# Mutating a nanobody against a WYL domain-containing protein

The target was a WYL domain-containing protein from Bacillales.

Target sequence: MLNILEGQAIKFSYTNWKGESGTRRAVYMSIYHGSTEYHPETQWLMEAHDLDKHATRIFAMRDMSNVKYIKE

Starting nanobody, numbered sequentially along the chain: QVQLQESGGGLVQPGGSLRLSCAASGFTVNRYTMNWVRQAPGEGREWVSSIGANNGFKYYADSVKGRFTIARDNVKNTLYLLMDSLKSDDTAVYYCARLRYGDGDYNDDDYSWGQGTQVTVSS

A model of the two together, with the target as the first chain:
Amino acid sequence: MLNILEGQAIKFSYTNWKGESGTRRAVYMSIYHGSTEYHPETQWLMEAHDLDKHATRIFAMRDMSNVKYIKE
Amino acid sequence: QVQLQESGGGLVQPGGSLRLSCAASGFTVNRYTMNWVRQAPGEGREWVSSIGANNGFKYYADSVKGRFTIARDNVKNTLYLLMDSLKSDDTAVYYCARLRYGDGDYNDDDYSWGQGTQVTVSS
Repeated sequence: MLNILEGQAIKFSYTNWKGESGTRRAVYMSIYHGSTEYHPETQWLMEAHDLDKHATRIFAMRDMSNVKYIKE
Repeated sequence: QVQLQESGGGLVQPGGSLRLSCAASGFTVNRYTMNWVRQAPGEGREWVSSIGANNGFKYYADSVKGRFTIARDNVKNTLYLLMDSLKSDDTAVYYCARLRYGDGDYNDDDYSWGQGTQVTVSS
């Protein structure tokens, strides 16, 4: 598994809290152990800037797959 | 109760500088992803910059990269936007926003918002 550097653009498959799956493109910022209102159990979360939605978001890492480096 | 209060806006000439502040209460700014978002008259909101909750990684919109700096002061529990080389296109209301939660899909309700501070760059 490649190390993801801060500022690295990545592409990954993601399943959201509604169970909807899709491909996301984002700029990696950090990984941390914590919770959100949609993910109230403490778990590994990724902060990243979503390149398609133009917003910084939090992704549950257990719902991510197929992570690949891309050009922004 | 989470509250965000922006200040530091005003009228400035092109090429000038301003520092915006966002005083936070009800949470610790270094524990959450913090954002600056702006809205020009008659336009939608435009994301400007974010600072990460844990490592403090800073990310910027291309339109402001190299001119704006996001920062935080954990002692004062305050988020900053240092704006240099201001242009007329930077005229907008600037909002401080805390990401409350996210699941990858954008939703304005995922953020706590301040009231905004007006920045006007006039030649």

All structures and binding outcomes described here were computed by a predictive model rather than measured.

## Aspartate in place of Ser50, tyrosine in place of Arg100

In the starting nanobody, the first reference, Ser50 of CDR2 hydrogen-bonded to target Thr56, and Arg100 of CDR3 formed a salt bridge with target Glu37. The variant ranked worse and was dropped. It could not be placed reliably on the target, so no contacts explained the decline, and neither mutation could be singled out.

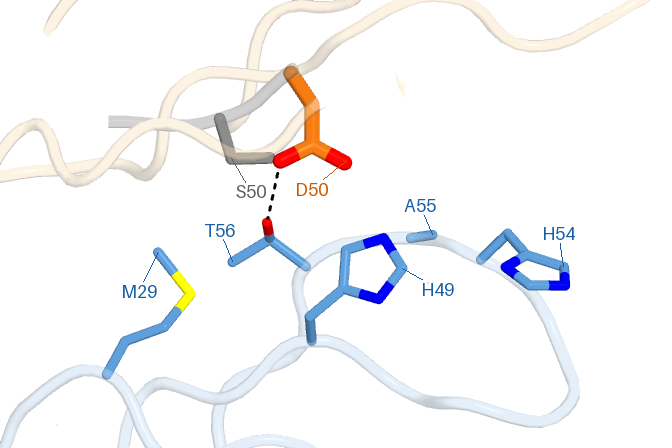
Aspartate (orange) in place of Ser50 (gray), with target residues including His49 and Thr56 in blue. Throughout, dashed lines are the polar contacts of just the one model drawn; only those that persist from model to model count as bonds in the text.

## Valine in place of Leu99

Leu99 of CDR3 lay against target Arg57 and Ile58. With valine, computed binding went up sharply, and this variant became the reference. Val99 touched target Thr56 and Ile58, while CDR1 gained contacts with target Met29, Ser30 and Tyr32 and CDR2 gave up some of its own. The shorter hydrophobic side chain may have let the loops settle differently against the target's strands.

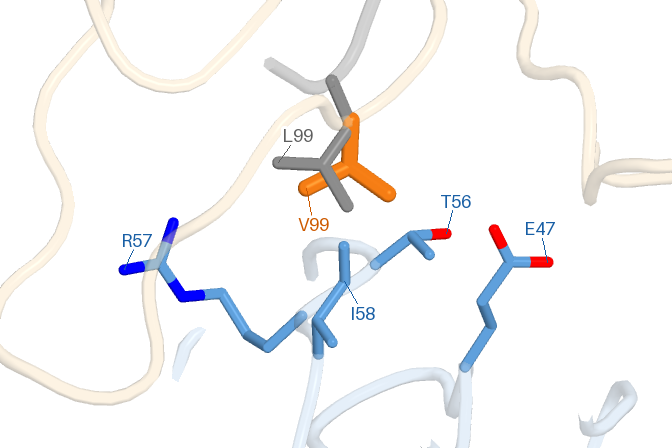
Valine in place of Leu99, beside target Thr56, Arg57 and Ile58.

## Tyrosine in place of Gly104

The backbone of Gly104 in CDR3 hydrogen-bonded to target Arg57. The mutation was predicted to impair binding severely, so glycine stayed. No dependable binding arrangement emerged; the loop may have lacked room for a ring.

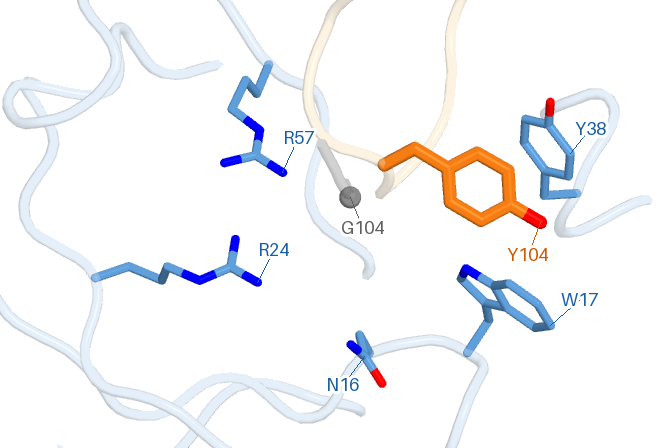
Tyrosine in place of Gly104, with target Trp17, Arg24 and Arg57.

## Glycine in place of Ala53, lysine in place of Tyr101

Ala53 of CDR2 only grazed target Glu6, Met29 and Ser30. Tyr101 of CDR3 rested on target Thr36, Glu37 and Tyr38, hydrogen-bonding to the glutamate. The variant ranked better, and both mutations were carried forward. Lys101 formed a salt bridge with target Glu37, and although Gly53 hardly reached the target, its neighbor Asn54 gained a hydrogen bond to the backbone of target Ile31. Either charge pairing or a more flexible CDR2 could have helped.

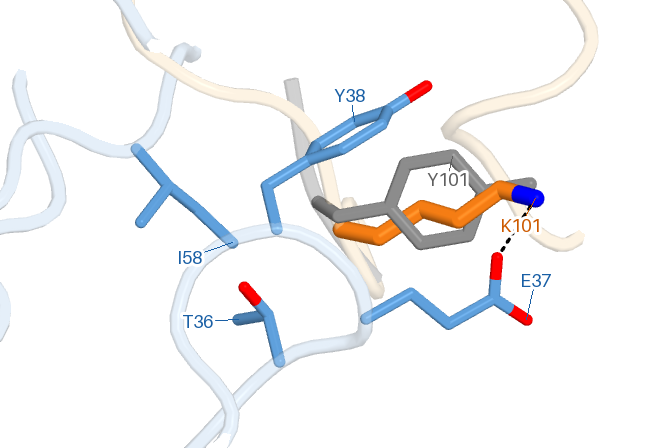
Lysine in place of Tyr101, beside target Thr36, Glu37 and Tyr38.

## Proline in place of Gly104, aspartate in place of Tyr111

In CDR3, the Gly104 backbone now hydrogen-bonded to target Arg24, Arg57 and Ile58, and Tyr111 to the backbone of target Thr56. Computed binding went down steeply, and the reference was kept. Asp111 formed a salt bridge with target Arg57, but Pro104 lost the bonds to Arg24 and Ile58. Proline's rigidity and missing amide hydrogen were plausible causes, though removing the tyrosine may also have mattered.

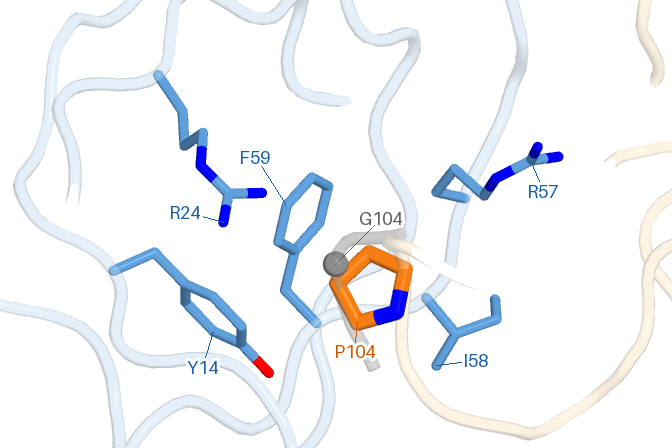
Proline in place of Gly104, among target Tyr14, Arg24, Arg57 and Ile58.

## Arginine in place of Tyr32, isoleucine in place of Arg100

The nanobody's Tyr32, in CDR1, touched the target's Tyr32 and Glu47, while Arg100 of CDR3 now merely brushed target Thr36 and Ile58. The pair was predicted to improve binding and entered the reference. Arg32 formed a salt bridge with target Glu47 and a hydrogen bond with target Tyr32. Ile100 remained peripheral, but nearby Gly102 gained a backbone bond to target Ile58. The new charge pair offered a likely explanation, although neither mutation was tested alone.

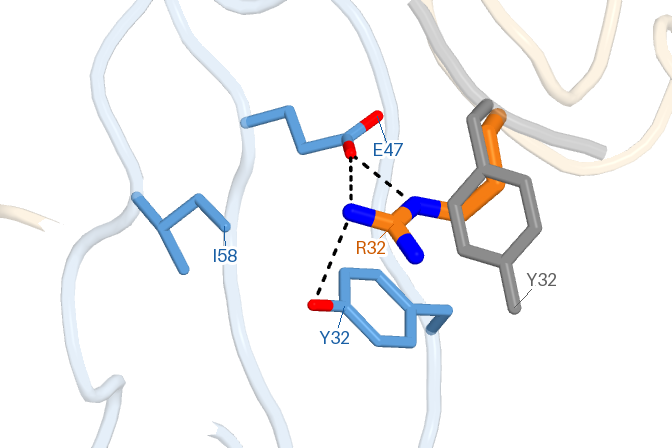
Arginine in place of nanobody Tyr32, beside target Tyr32 and Glu47.

## Leucine in place of Ile51

Ile51 of CDR2 made only glancing contact with target Met29. The variant ranked about the same and was not adopted. Leucine was equally marginal to the interface, which probably explained why the exchange mattered little.

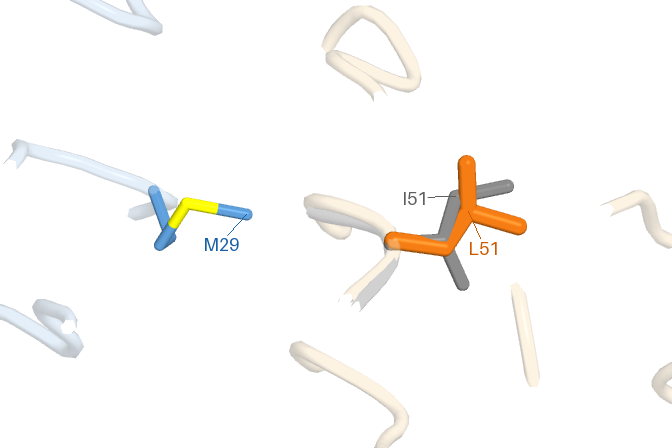
Leucine in place of Ile51, near target Met29.

## Arginine in place of Thr33, tyrosine in place of Asp103

Thr33 of CDR1 hydrogen-bonded to target Ser30 and Glu47, and Asp103 of CDR3 to target Tyr14, Trp17 and Arg24. This variant ranked far worse and was discarded. Its position on the target was uncertain. Either bulky replacement could have disrupted a polar network built around a short side chain.

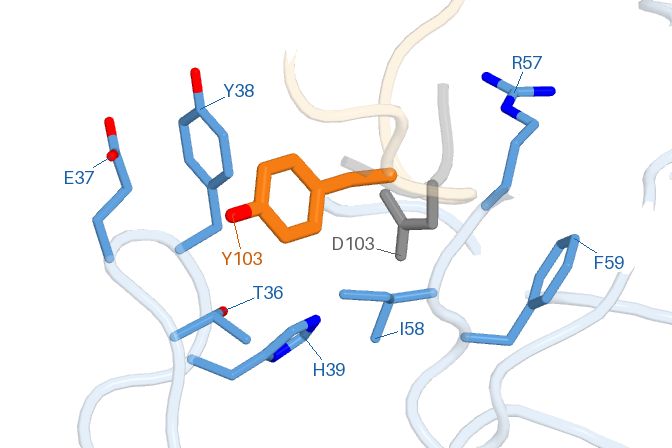
Tyrosine in place of Asp103, with target Tyr38, His39 and Phe59.

## Glycine in place of Asn54, valine in place of Phe57

In CDR2, Asn54 touched target Ser30 and bonded to the backbone of target Ile31, while Phe57 covered target Glu6, Gly7 and Met29. Computed binding was essentially unchanged, and the reference stood. Gly54 made no lasting contact, whereas Val57 still reached target Glu6 and Met29, suggesting that the lost contacts were dispensable.

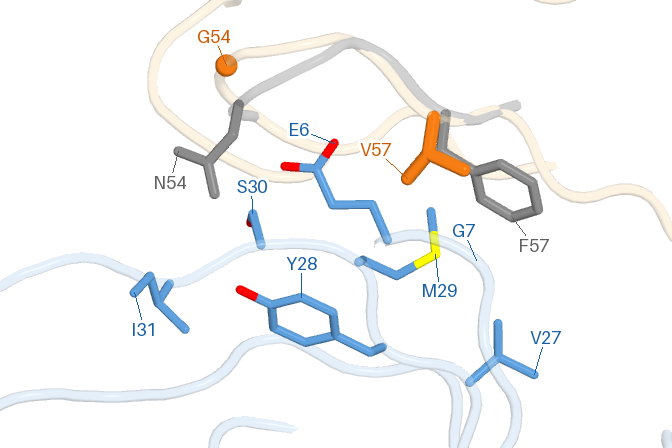
Valine in place of Phe57 and glycine in place of Asn54, near target Glu6, Met29 and Ser30.

## Histidine in place of Asn35, asparagine in place of Tyr59

Asn35 of CDR1 hydrogen-bonded to target Thr56. Tyr59 of CDR2 lay across target Val27, Met29 and His49 and bonded to target Glu72. The mutations were predicted to impair binding greatly, and neither was kept. His35 touched target Thr56 without the hydrogen bond, and Asn59 had no persistent partner. Losing the broad aromatic contact, the bond to Thr56, or both probably accounted for the drop.

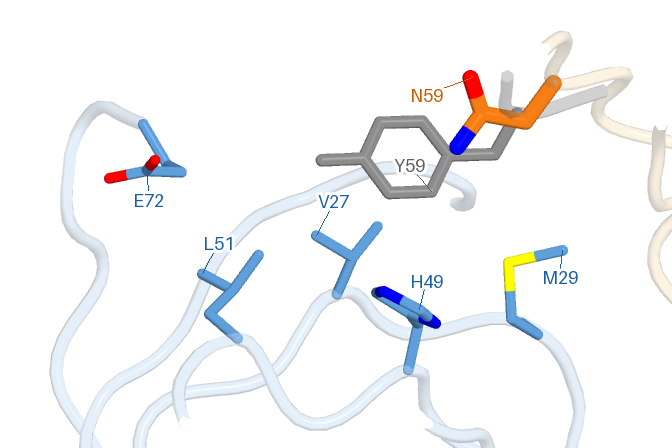
Asparagine in place of Tyr59, with target Val27, Met29, His49 and Glu72.

## Serine in place of Asn55

Asn55 of CDR2 touched target Glu6 and bonded to it through its own backbone. The ranking barely moved, so asparagine remained. Ser55 preserved the backbone bond and added a side-chain bond to the same glutamate, perhaps gaining little because water competes for such partners.

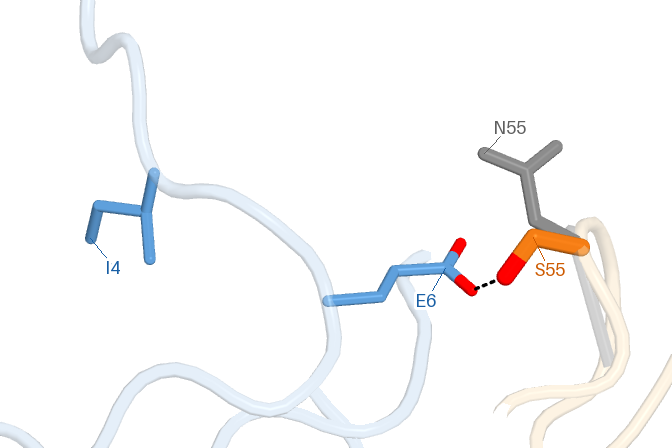
Serine in place of Asn55, near target Ile4 and Glu6.

## Methionine in place of Gly52, phenylalanine in place of Lys101

Gly52 of CDR2 skimmed target Met29 and Ser30, and Lys101 of CDR3 paired with target Glu37. Computed binding fell far below that of the reference, which was retained. The modelled complex was too uncertain to interpret. Phenylalanine could not have kept the salt bridge, and methionine may have crowded CDR2.

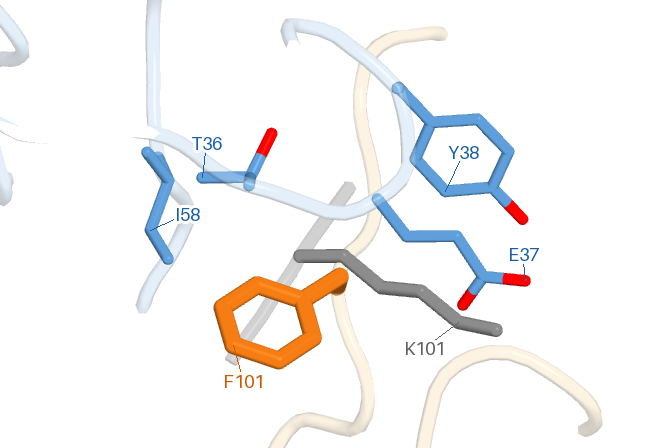
Phenylalanine in place of Lys101, with target Glu37 and Tyr38.

## Tyrosine in place of Gly102

Gly102 of CDR3 shared a backbone-to-backbone hydrogen bond with target Ile58. The variant ranked worse and was set aside. Tyr102 contacted target His39, Ile58 and Ala60, but the backbone bond disappeared, as did that between nanobody Asp103 and target Arg24. Accommodating the ring apparently shifted the loop at a cost the new packing did not repay.

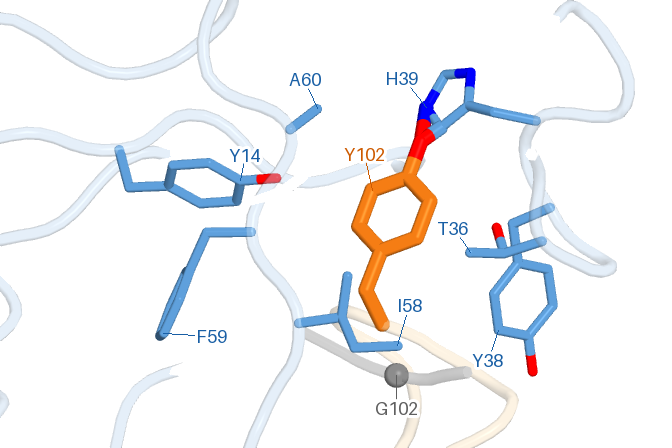
Tyrosine in place of Gly102, beside target His39, Ile58 and Ala60.

## Arginine in place of Ser50, alanine in place of Gly53

Both CDR2 residues lightly touched target Met29, with Ser50 also near target Thr56 and Gly53 near target Ser30. Computed binding went down markedly, and the reference held. Arg50 hydrogen-bonded to target His49, but nanobody Thr33 lost contacts with target Met29, Ser30 and Glu47. Because earlier references had accommodated Ala53, crowding by arginine seemed the likelier cause, though it was not isolated.

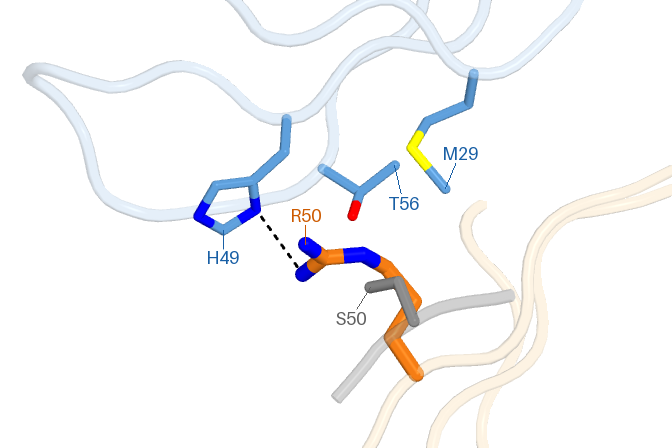
Arginine in place of Ser50, beside target Met29, His49 and Thr56.

## Histidine in place of Arg32, tyrosine in place of Gly56

Arg32 of CDR1 engaged target Tyr32 and Glu47, while Gly56 of CDR2 scarcely reached target Glu6. The variant ranked roughly level with the reference and did not replace it. His32 still touched target Tyr32 and hydrogen-bonded to target Glu47, and Tyr56 found no stable contact. A hydrogen bond may therefore have sufficed where the salt bridge had been.

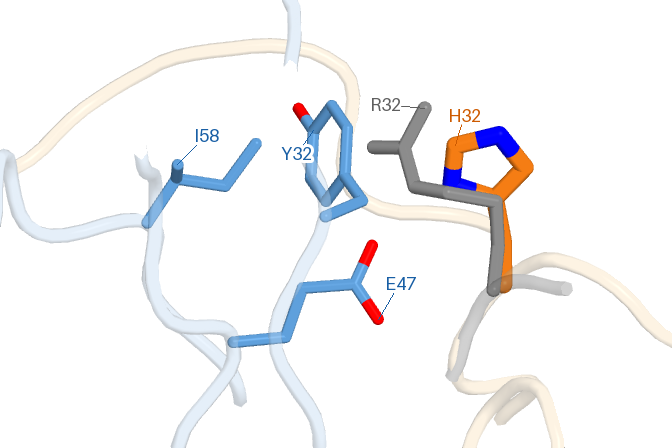
Histidine in place of Arg32, beside target Tyr32 and Glu47.

## Tryptophan in place of Val99

Val99 of CDR3 sat among target Glu47, Thr56, Arg57 and Ile58. Tryptophan was predicted to impair binding substantially and was rejected. It touched only Thr56 and Ile58, and the backbone bonds from nanobody Gly102 to target Ile58 and from Asp103 to target Arg24 were lost. Since valine had also outranked leucine, this site appeared to suit a compact side chain.

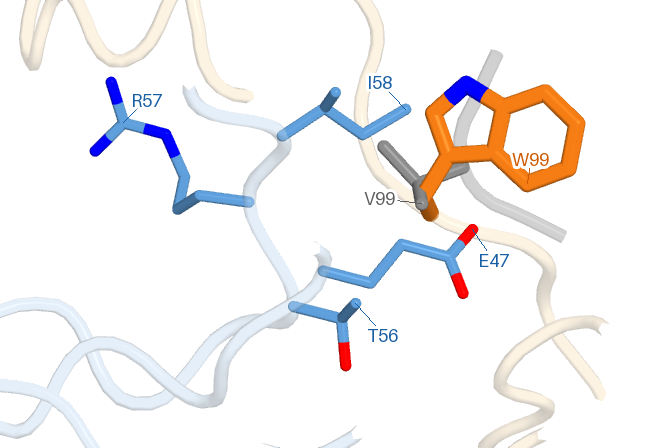
Tryptophan in place of Val99, among target Glu47, Thr56, Arg57 and Ile58.

## The mutations carried forward

The best design carried arginine in place of Tyr32, glycine in place of Ala53, valine in place of Leu99, isoleucine in place of Arg100 and lysine in place of Tyr101. It ranked far better than the starting nanobody, and its interface was predicted with confidence.

Final sequence: QVQLQESGGGLVQPGGSLRLSCAASGFTVNRRTMNWVRQAPGEGREWVSSIGGNNGFKYYADSVKGRFTIARDNVKNTLYLLMDSLKSDDTAVYYCARVIKGDGDYNDDDYSWGQGTQVTVSS

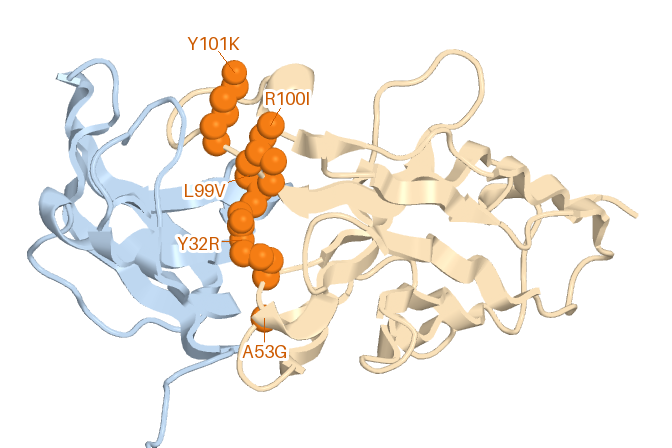
The final complex, with the target pale blue, the nanobody pale orange and the mutated side chains as orange spheres.

The predictions favored a CDR3 fitted closely to the target strand from Thr56 to Phe59. Single mutations gave the clearest guidance: compact, hydrophobic valine at nanobody position 99, and glycines at 102 and 104, whose backbones bonded to that strand.

Paired mutations suggested, less firmly, a positive residue at nanobody position 101 for target Glu37 and a hydrogen-bond donor at 32 for target Glu47. They also supported keeping the nanobody's short polar Thr33, Asn35 and Asp103, its aromatic Tyr59, and small residues at 50, 52 and 53. Positions 51 and 54 to 57 tolerated the changes tried.

Above all, the predictions favored avoiding added bulk where the loops lay close to the target, since new side-chain contacts there did not appear to make up for the interactions they displaced.